The binder covered a surface of a GNAT family N-acetyltransferase made up of an exposed strand, the loops at either end of it, and a neighbouring group of helices. In the starting model, this 68-residue minibinder paired its first strand with the target's strand and laid its two helices and second strand over the surrounding surface.

Target sequence: MSSERPINPRFDQDVHFDLVEPGPARYQTWTDKPVRYLTVIDKQGGTPLGYVWANDEDDAAAWVPCAAAGGRALAEGGHWHARLQDSKGQGVPPSQALADLFAHPEGNRGRVRPGPLTDAPDSDAVKALAKGD

Starting binder: HISYRLKAEGKDKEAFDEEVKKFNDALLNAPEGESPKDVIYKAMFDFQMGIQDKGFAIASQEFEETDN

Here is the predicted structure of the unmutated complex.
């Protein structure tokens, strides 16, 4: 059920969450296996906006917004979700999807931080990093 | 004014509705002194991470903030 009633009149917002039938196949959005990830940074100032992680074994990859970046991370997310969907649609493995992001690193406000990929023990570790302080 | 639309893909409507309820509860139970923007942004972040943990994909998201 989509939310169509006011959630709390204290907040000035128009928020809608819709569940739609699955379209073309997508990367899995979690894994309990080791991942590699890149960081997307704000082009101004270099602060993190979020992360893209990948694991080939589970055919898994996802964008995870950095909470400290607030609205900027939310606004950026649509671009990186679309990039991952395009890669899955082309049939590439998650590790190649990350390589393609490095090759074309510009998003809307963010860009892929140069440098090597970082390892993490699972996707939960990346989410914990994104939650930060 | 904040406008946010997120479309998720998945089959388990009950699991999705559980995450929506968590979002709504976070707004209803927000501490009185906390900034409305900070509450809503955190709830939106928690929602995205929560549905991904439950295996949903984010098909699209649109976010807009205005001062109107």
């Amino acid at each position: 059920m989509s939310s169509e009633r006011p959630i709390n009149p204290r907040f000035d917002q128009d928020v809608h969450f819709d569940l739609v039938e699955p379209g073309p196949a997508r990367y899995q959005t979690w894994t309990d296996k080791p991942v590699r990830y890149l960081t997307v940074i704000d082009k101004q100032g270099g602060t993190p906006l979020g992360y893209v992680w990948a694991n080939d074994e589970d055919d898994a990859a996802a964008w995870v917004p950095c909470a400290a970046a607030g609205g900027r991370a939310l606004a950026e997310g649509g671009h990186w979700h679309a990039r991952l969907q395009d890669s899955k649609g082309q049939g590439v493995p998650p590790s190649q999807a990350l390589a393609d992001l490095f090759a074309h690193p510009e998003g809307n406000r963010g860009r892929v931080r140069p440098g090597p990929l970082t390892d993490a023990p699972d996707s939960d570790a990346v989410k914990a990093l994104a939650k930060g302080d | 004014h904040i406008s946010y639309r997120l479309k998720a893909e998945g089959k388990d409507k009950e699991a999705f509705d559980e995450e929506v309820k968590k979002f709504n509860d976070a707004l209803l139970n927000a501490p009185e002194g906390e900034s409305p923007k900070d509450v809503i942004y955190k709830a939106m972040f928690d929602f995205q991470m929560g549905i991904q943990d439950k295996g949903f994909a984010i098909a699209s998201q649109e976010f807009e903030e205005t001062d109107n």

All structures and effects described here were computed, and none was measured experimentally.

## Binder Lys13

In silico, the affinity of the lysine 13 to arginine mutant was on par with that of the starting design, which remained the current lead. Both side chains reached from the first helix to target Leu19. Losing a contact with target Met1 and gaining a backbone hydrogen bond between binder Gly10 and target Val20 had little net effect.

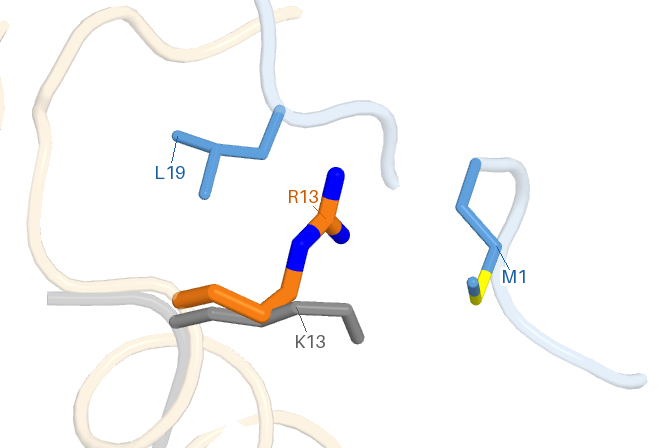
Lysine 13 (gray) to arginine (orange), with target Met1 and Leu19 in blue. Throughout, dashed lines are the polar contacts of just the one model drawn; only those that persist from model to model count as bonds in the text.

## Binder Gln61

The glutamine 61 to valine mutant was predicted to keep the current lead's affinity and was not retained. Glutamine, on the second strand, hydrogen-bonded to the backbone of target Leu74 and lay against His81. Valine only grazed them, suggesting that these contacts were dispensable or offset by new hydrogen bonds elsewhere.

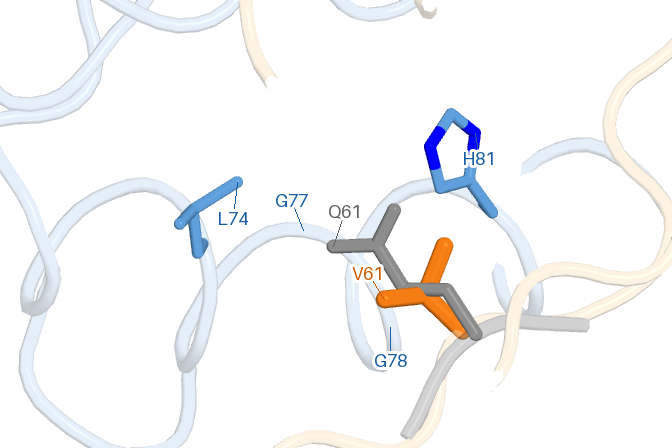
Glutamine 61 to valine, with target Leu74, Gly77, Gly78 and His81.

## Binder Phe45

Phenylalanine 45 to tryptophan probably made no difference to modelled binding, and the current lead stood. From the second helix, phenylalanine covered target Pro65, Cys66, Ala67, Gly70 and Leu74. Tryptophan kept Pro65 and Ala67, hydrogen-bonded to the Pro65 backbone and reached Ala130 and Lys131, apparently an even trade here.

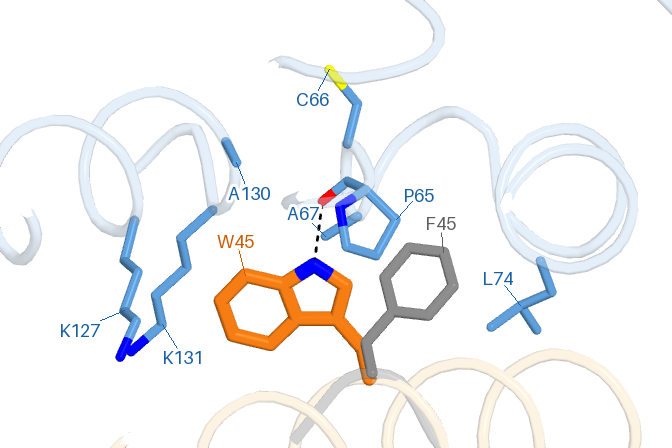
Phenylalanine 45 to tryptophan, with target Pro65, Ala67, Leu74, Ala130 and Lys131.

## Binder Phe16

Computed affinity declined on changing phenylalanine 16 to asparagine. The ring, on the first helix, spanned target Phe17, Asp18 and Leu19, whereas the small polar amide reached only Leu19. The loss likely reflected poorer burial of the target strand.

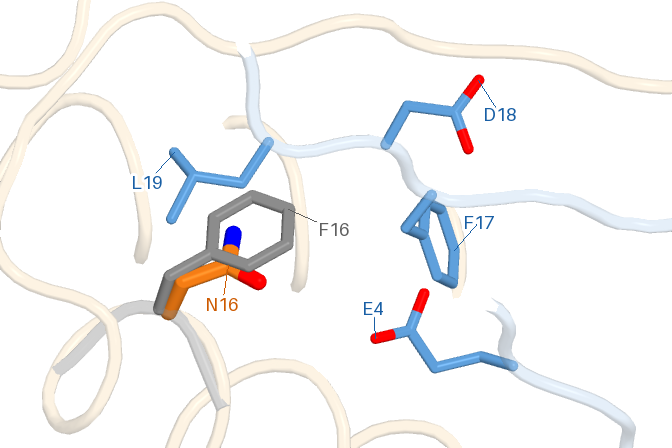
Phenylalanine 16 to asparagine, with target Phe17, Asp18 and Leu19.

## Binder Glu9

The glutamate 9 to tyrosine mutant was predicted to gain affinity and became the current lead. Glutamate, ending the first strand, had touched target Pro22, hydrogen-bonded to the Gly23 backbone and formed a salt bridge with Arg26. Tyrosine instead lay against target Val20, Gly23, Pro24 and Gln85, while the following binder loop gained backbone hydrogen bonds to target Val20, Glu21 and Pro22. Broad ring packing and a better-seated loop seemingly outweighed the ion pair.

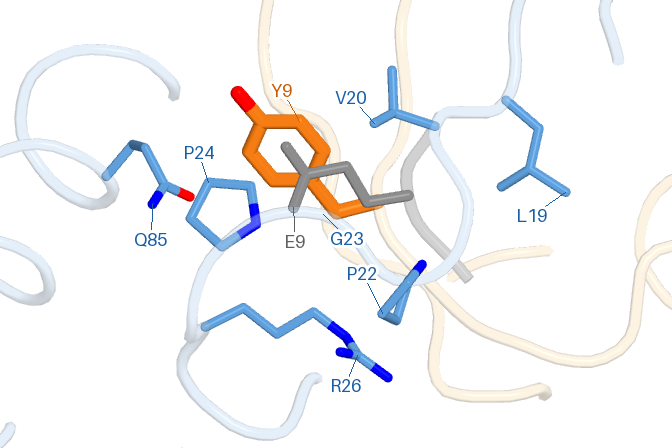
Glutamate 9 to tyrosine, with target Val20, Pro22, Gly23, Pro24, Arg26 and Gln85.

## Binder Ile58

Isoleucine 58 to tyrosine probably impaired binding, according to the model. Both residues rested on target His81, and the mutant added a backbone hydrogen bond to it, but the binder's first two residues lost their hydrogen bonds to target Asp12. The bulkier ring may have shifted the whole binder.

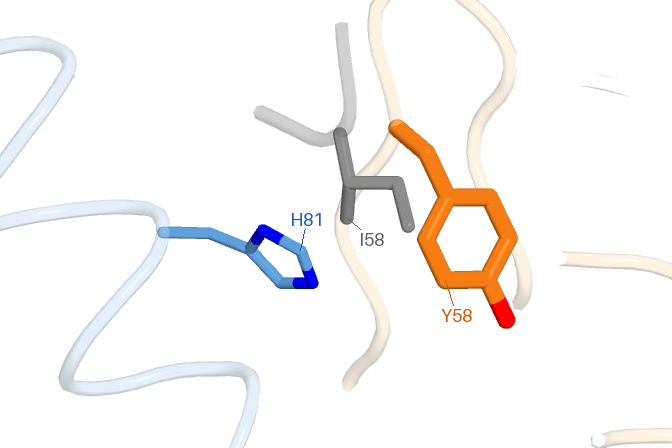
Isoleucine 58 to tyrosine, with target His81.

## Binder Asp12

In silico, affinity fell far below the current lead's with aspartate 12 to leucine. This loop residue had bonded through its backbone to target Glu21. The mutant yielded no reliable bound arrangement, leaving its contacts unknown. Aspartate often stabilizes turns and helix starts, a role leucine may have failed to fill.

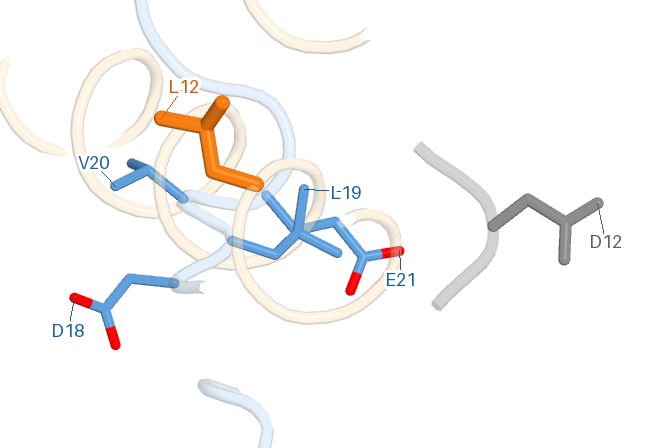
Aspartate 12 to leucine, overlaid on the earlier design's pose beside target Asp18 through Glu21.

## Binder His1

The histidine 1 to tyrosine mutant was expected to match the current lead's affinity and was set aside. Histidine hydrogen-bonded to target Asp12 and touched Gln13, while tyrosine touched Asp12 and bonded to Asp14. One polar ring apparently served as well as another.

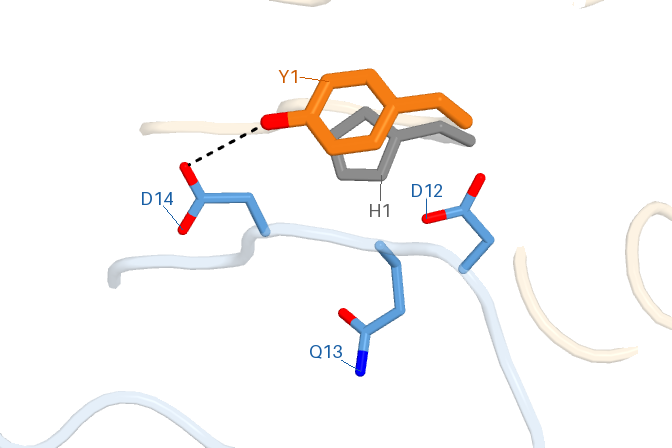
Histidine 1 to tyrosine, with target Asp12, Gln13 and Asp14.

## Binder Met44

Methionine 44 to tyrosine probably weakened modelled binding. Tyrosine preserved this second-helix contact with target Leu74, reached Val15 and hydrogen-bonded to Gln13. These added contacts did not explain the decline, though a rigid ring may have fitted less easily than flexible methionine.

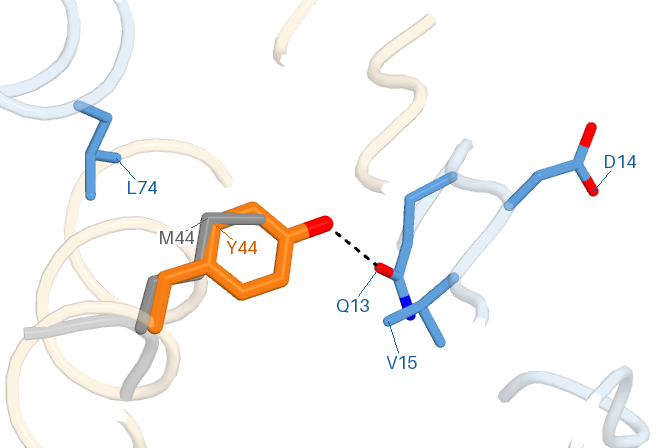
Methionine 44 to tyrosine, with target Gln13, Val15 and Leu74.

## Binder Gly10

The computed affinity of the glycine 10 to arginine mutant declined relative to the current lead. Arginine touched target Leu19 and Glu21 and kept the backbone bond to Val20, but lost that to Pro22. Binder Lys11 and Asp12 also lost contacts, suggesting that the loop relied on glycine's conformational freedom.

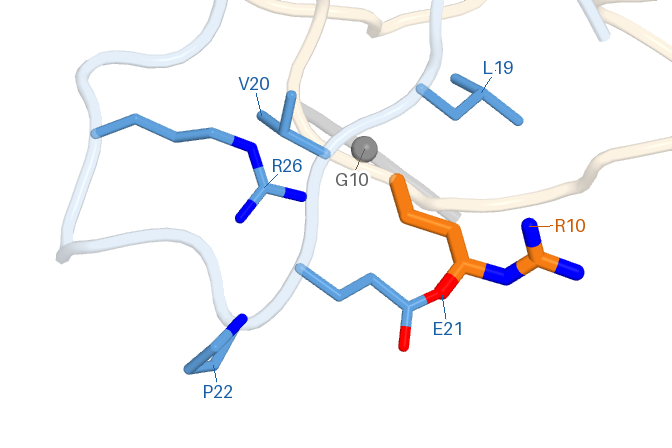
Glycine 10 to arginine, with target Leu19 through Pro22 and Arg26.

## Binder Phe47

Phenylalanine 47 to valine probably impaired binding in the model. Both residues met target Phe17 from the second helix, yet binder Gly10 and Asp12 lost their backbone bonds to the target. The smaller side chain perhaps let the helices settle differently, displacing the loop.

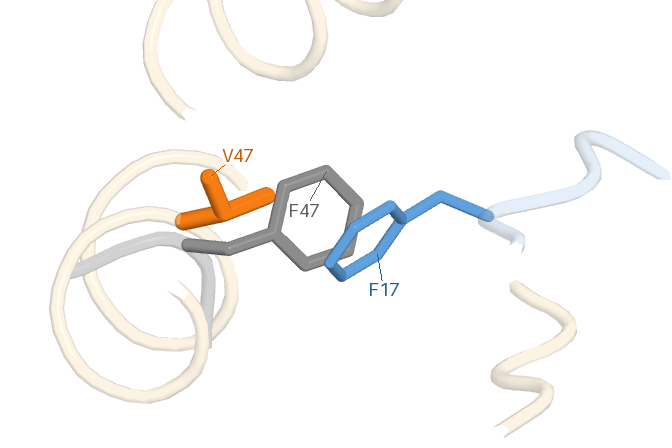
Phenylalanine 47 to valine, with target Phe17.

## Binder Phe45

The phenylalanine 45 to aspartate mutant was predicted to lose much of its affinity and could not be placed reliably on the target. The ring had covered a largely nonpolar patch including target Pro65, Ala67, Ala73 and Leu74, where a short carboxylate would presumably be costly to bury.

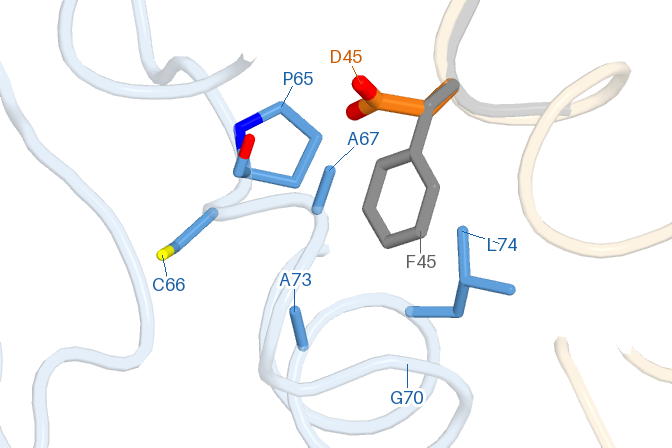
Phenylalanine 45 to aspartate, overlaid on the earlier design's pose beside target Pro65, Ala67, Ala73 and Leu74.

## Binder Phe45

In silico, phenylalanine 45 to tryptophan, now made alongside binder Tyr9, improved affinity, and this mutant became the current lead. As before, the indole left target Gly70 and Leu74 for Ala130 and Lys131 and hydrogen-bonded to the Pro65 backbone. Its contacts did not explain why it helped only now, but a neutral replacement proved worth retesting in a new background.

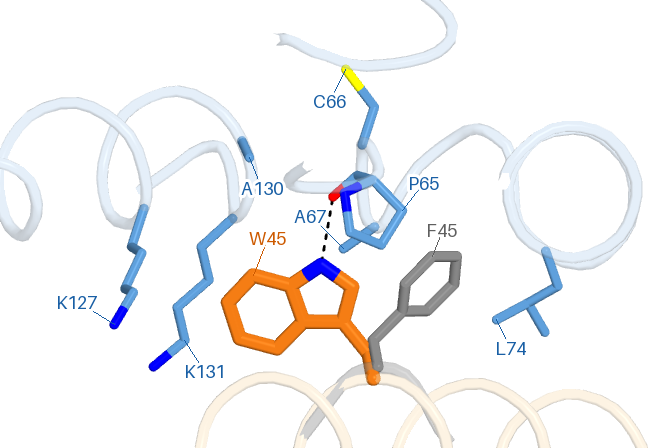
Phenylalanine 45 to tryptophan, with target Pro65, Ala67, Leu74, Ala130 and Lys131.

## Binder Ile58

The isoleucine 58 to threonine mutant was expected to suffer a large loss of affinity. Contact with target His81 survived, but binder Gly10 lost both backbone bonds to the target. As with tyrosine here, distant contacts broke, hinting that isoleucine's size and nonpolar shape helped position the binder.

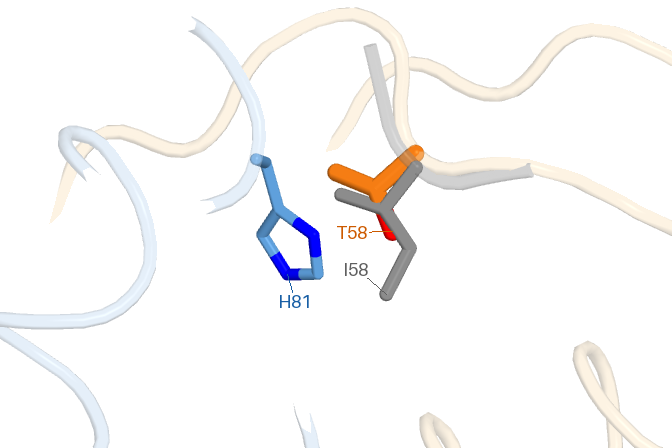
Isoleucine 58 to threonine, with target His81.

## Binder Tyr4

Tyrosine 4 to phenylalanine probably improved modelled binding and was carried into the current lead. This first-strand residue retained its backbone pairing with target Asp14 and His16 and its contacts with Val15 and Phe17, and now also reached Leu74. Removing the hydroxyl plausibly suited these hydrophobic neighbours. Binder Gln61 also gained a hydrogen bond to target His81.

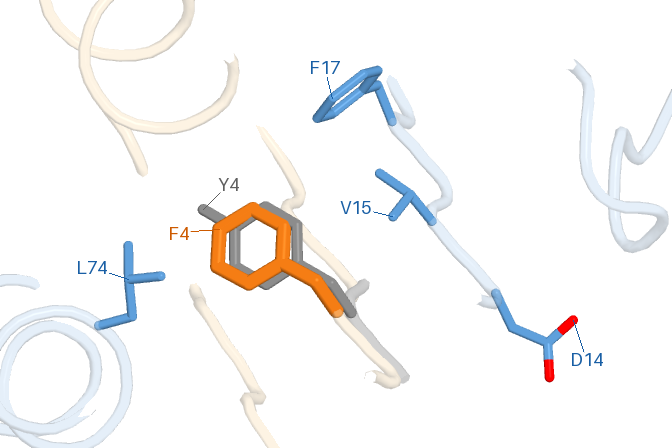
Tyrosine 4 to phenylalanine, with target Asp14, Val15, Phe17 and Leu74.

## Binder Tyr9

Computed affinity declined with tyrosine 9 to arginine. Arginine held on to target Val20 but not Gly23, Pro24 or Gln85, and binder Gly10 lost its backbone bonds to the target. With glutamate also inferior, the site appeared to prefer a ring to either charge.

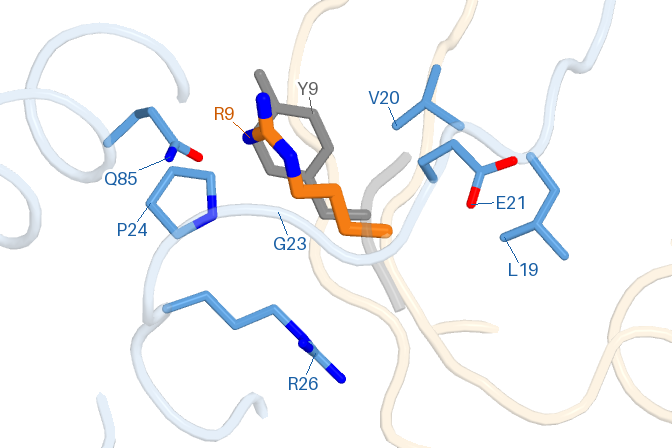
Tyrosine 9 to arginine, with target Val20, Gly23, Pro24, Arg26 and Gln85.

## Binder Trp45

The tryptophan 45 to serine mutant was predicted to lose affinity sharply. Serine merely brushed target Pro65, forfeiting the hydrogen bond and the contacts with Ala67, Ala130 and Lys131. Like aspartate, it seemed too small and polar for this patch.

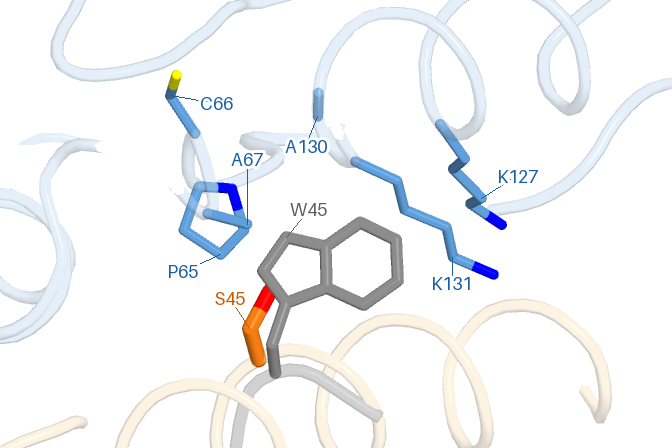
Tryptophan 45 to serine, with target Pro65, Ala67, Ala130 and Lys131.

## The resulting design

The best design combined glutamate 9 to tyrosine, phenylalanine 45 to tryptophan and tyrosine 4 to phenylalanine. Its interface was modelled with confidence, and its predicted binding was far better than the starting design's.

Final binder: HISFRLKAYGKDKEAFDEEVKKFNDALLNAPEGESPKDVIYKAMWDFQMGIQDKGFAIASQEFEETDN

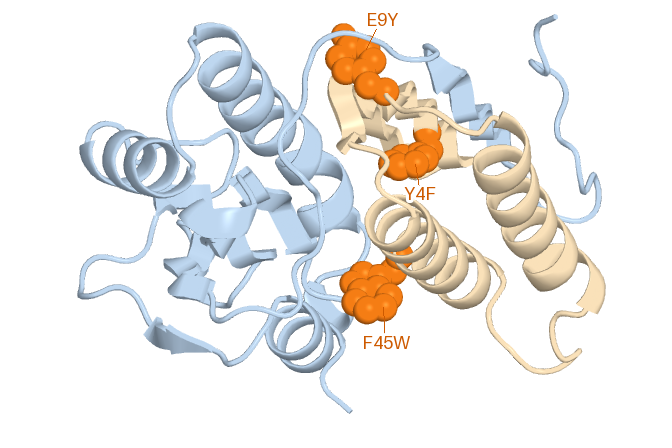
The final complex, with the target pale blue, the binder pale orange and the replaced side chains as orange spheres.

## What the predictions favored

The predictions favored a binder strand paired along target Asp12 to Val20, followed by a loop that kept binder Gly10 and Asp12. Around this backbone they favored aromatic binder side chains: Phe4, Phe16 and Phe47 against target Phe17, Tyr9 beside target Pro24, and a large ring at position 45, ultimately tryptophan, over target Pro65. Nonpolar side chains without rings fared best at binder Met44, against target Leu74, and binder Ile58, against target His81.

Binder positions 1, 13 and 61 each tolerated the one replacement tried. The predictions argued against small or polar substitutes for the rings at binder positions 16, 45 and 47, charge at 9, tyrosine at 44 or 58, threonine at 58, and arginine at 10 or leucine at 12 in the loop.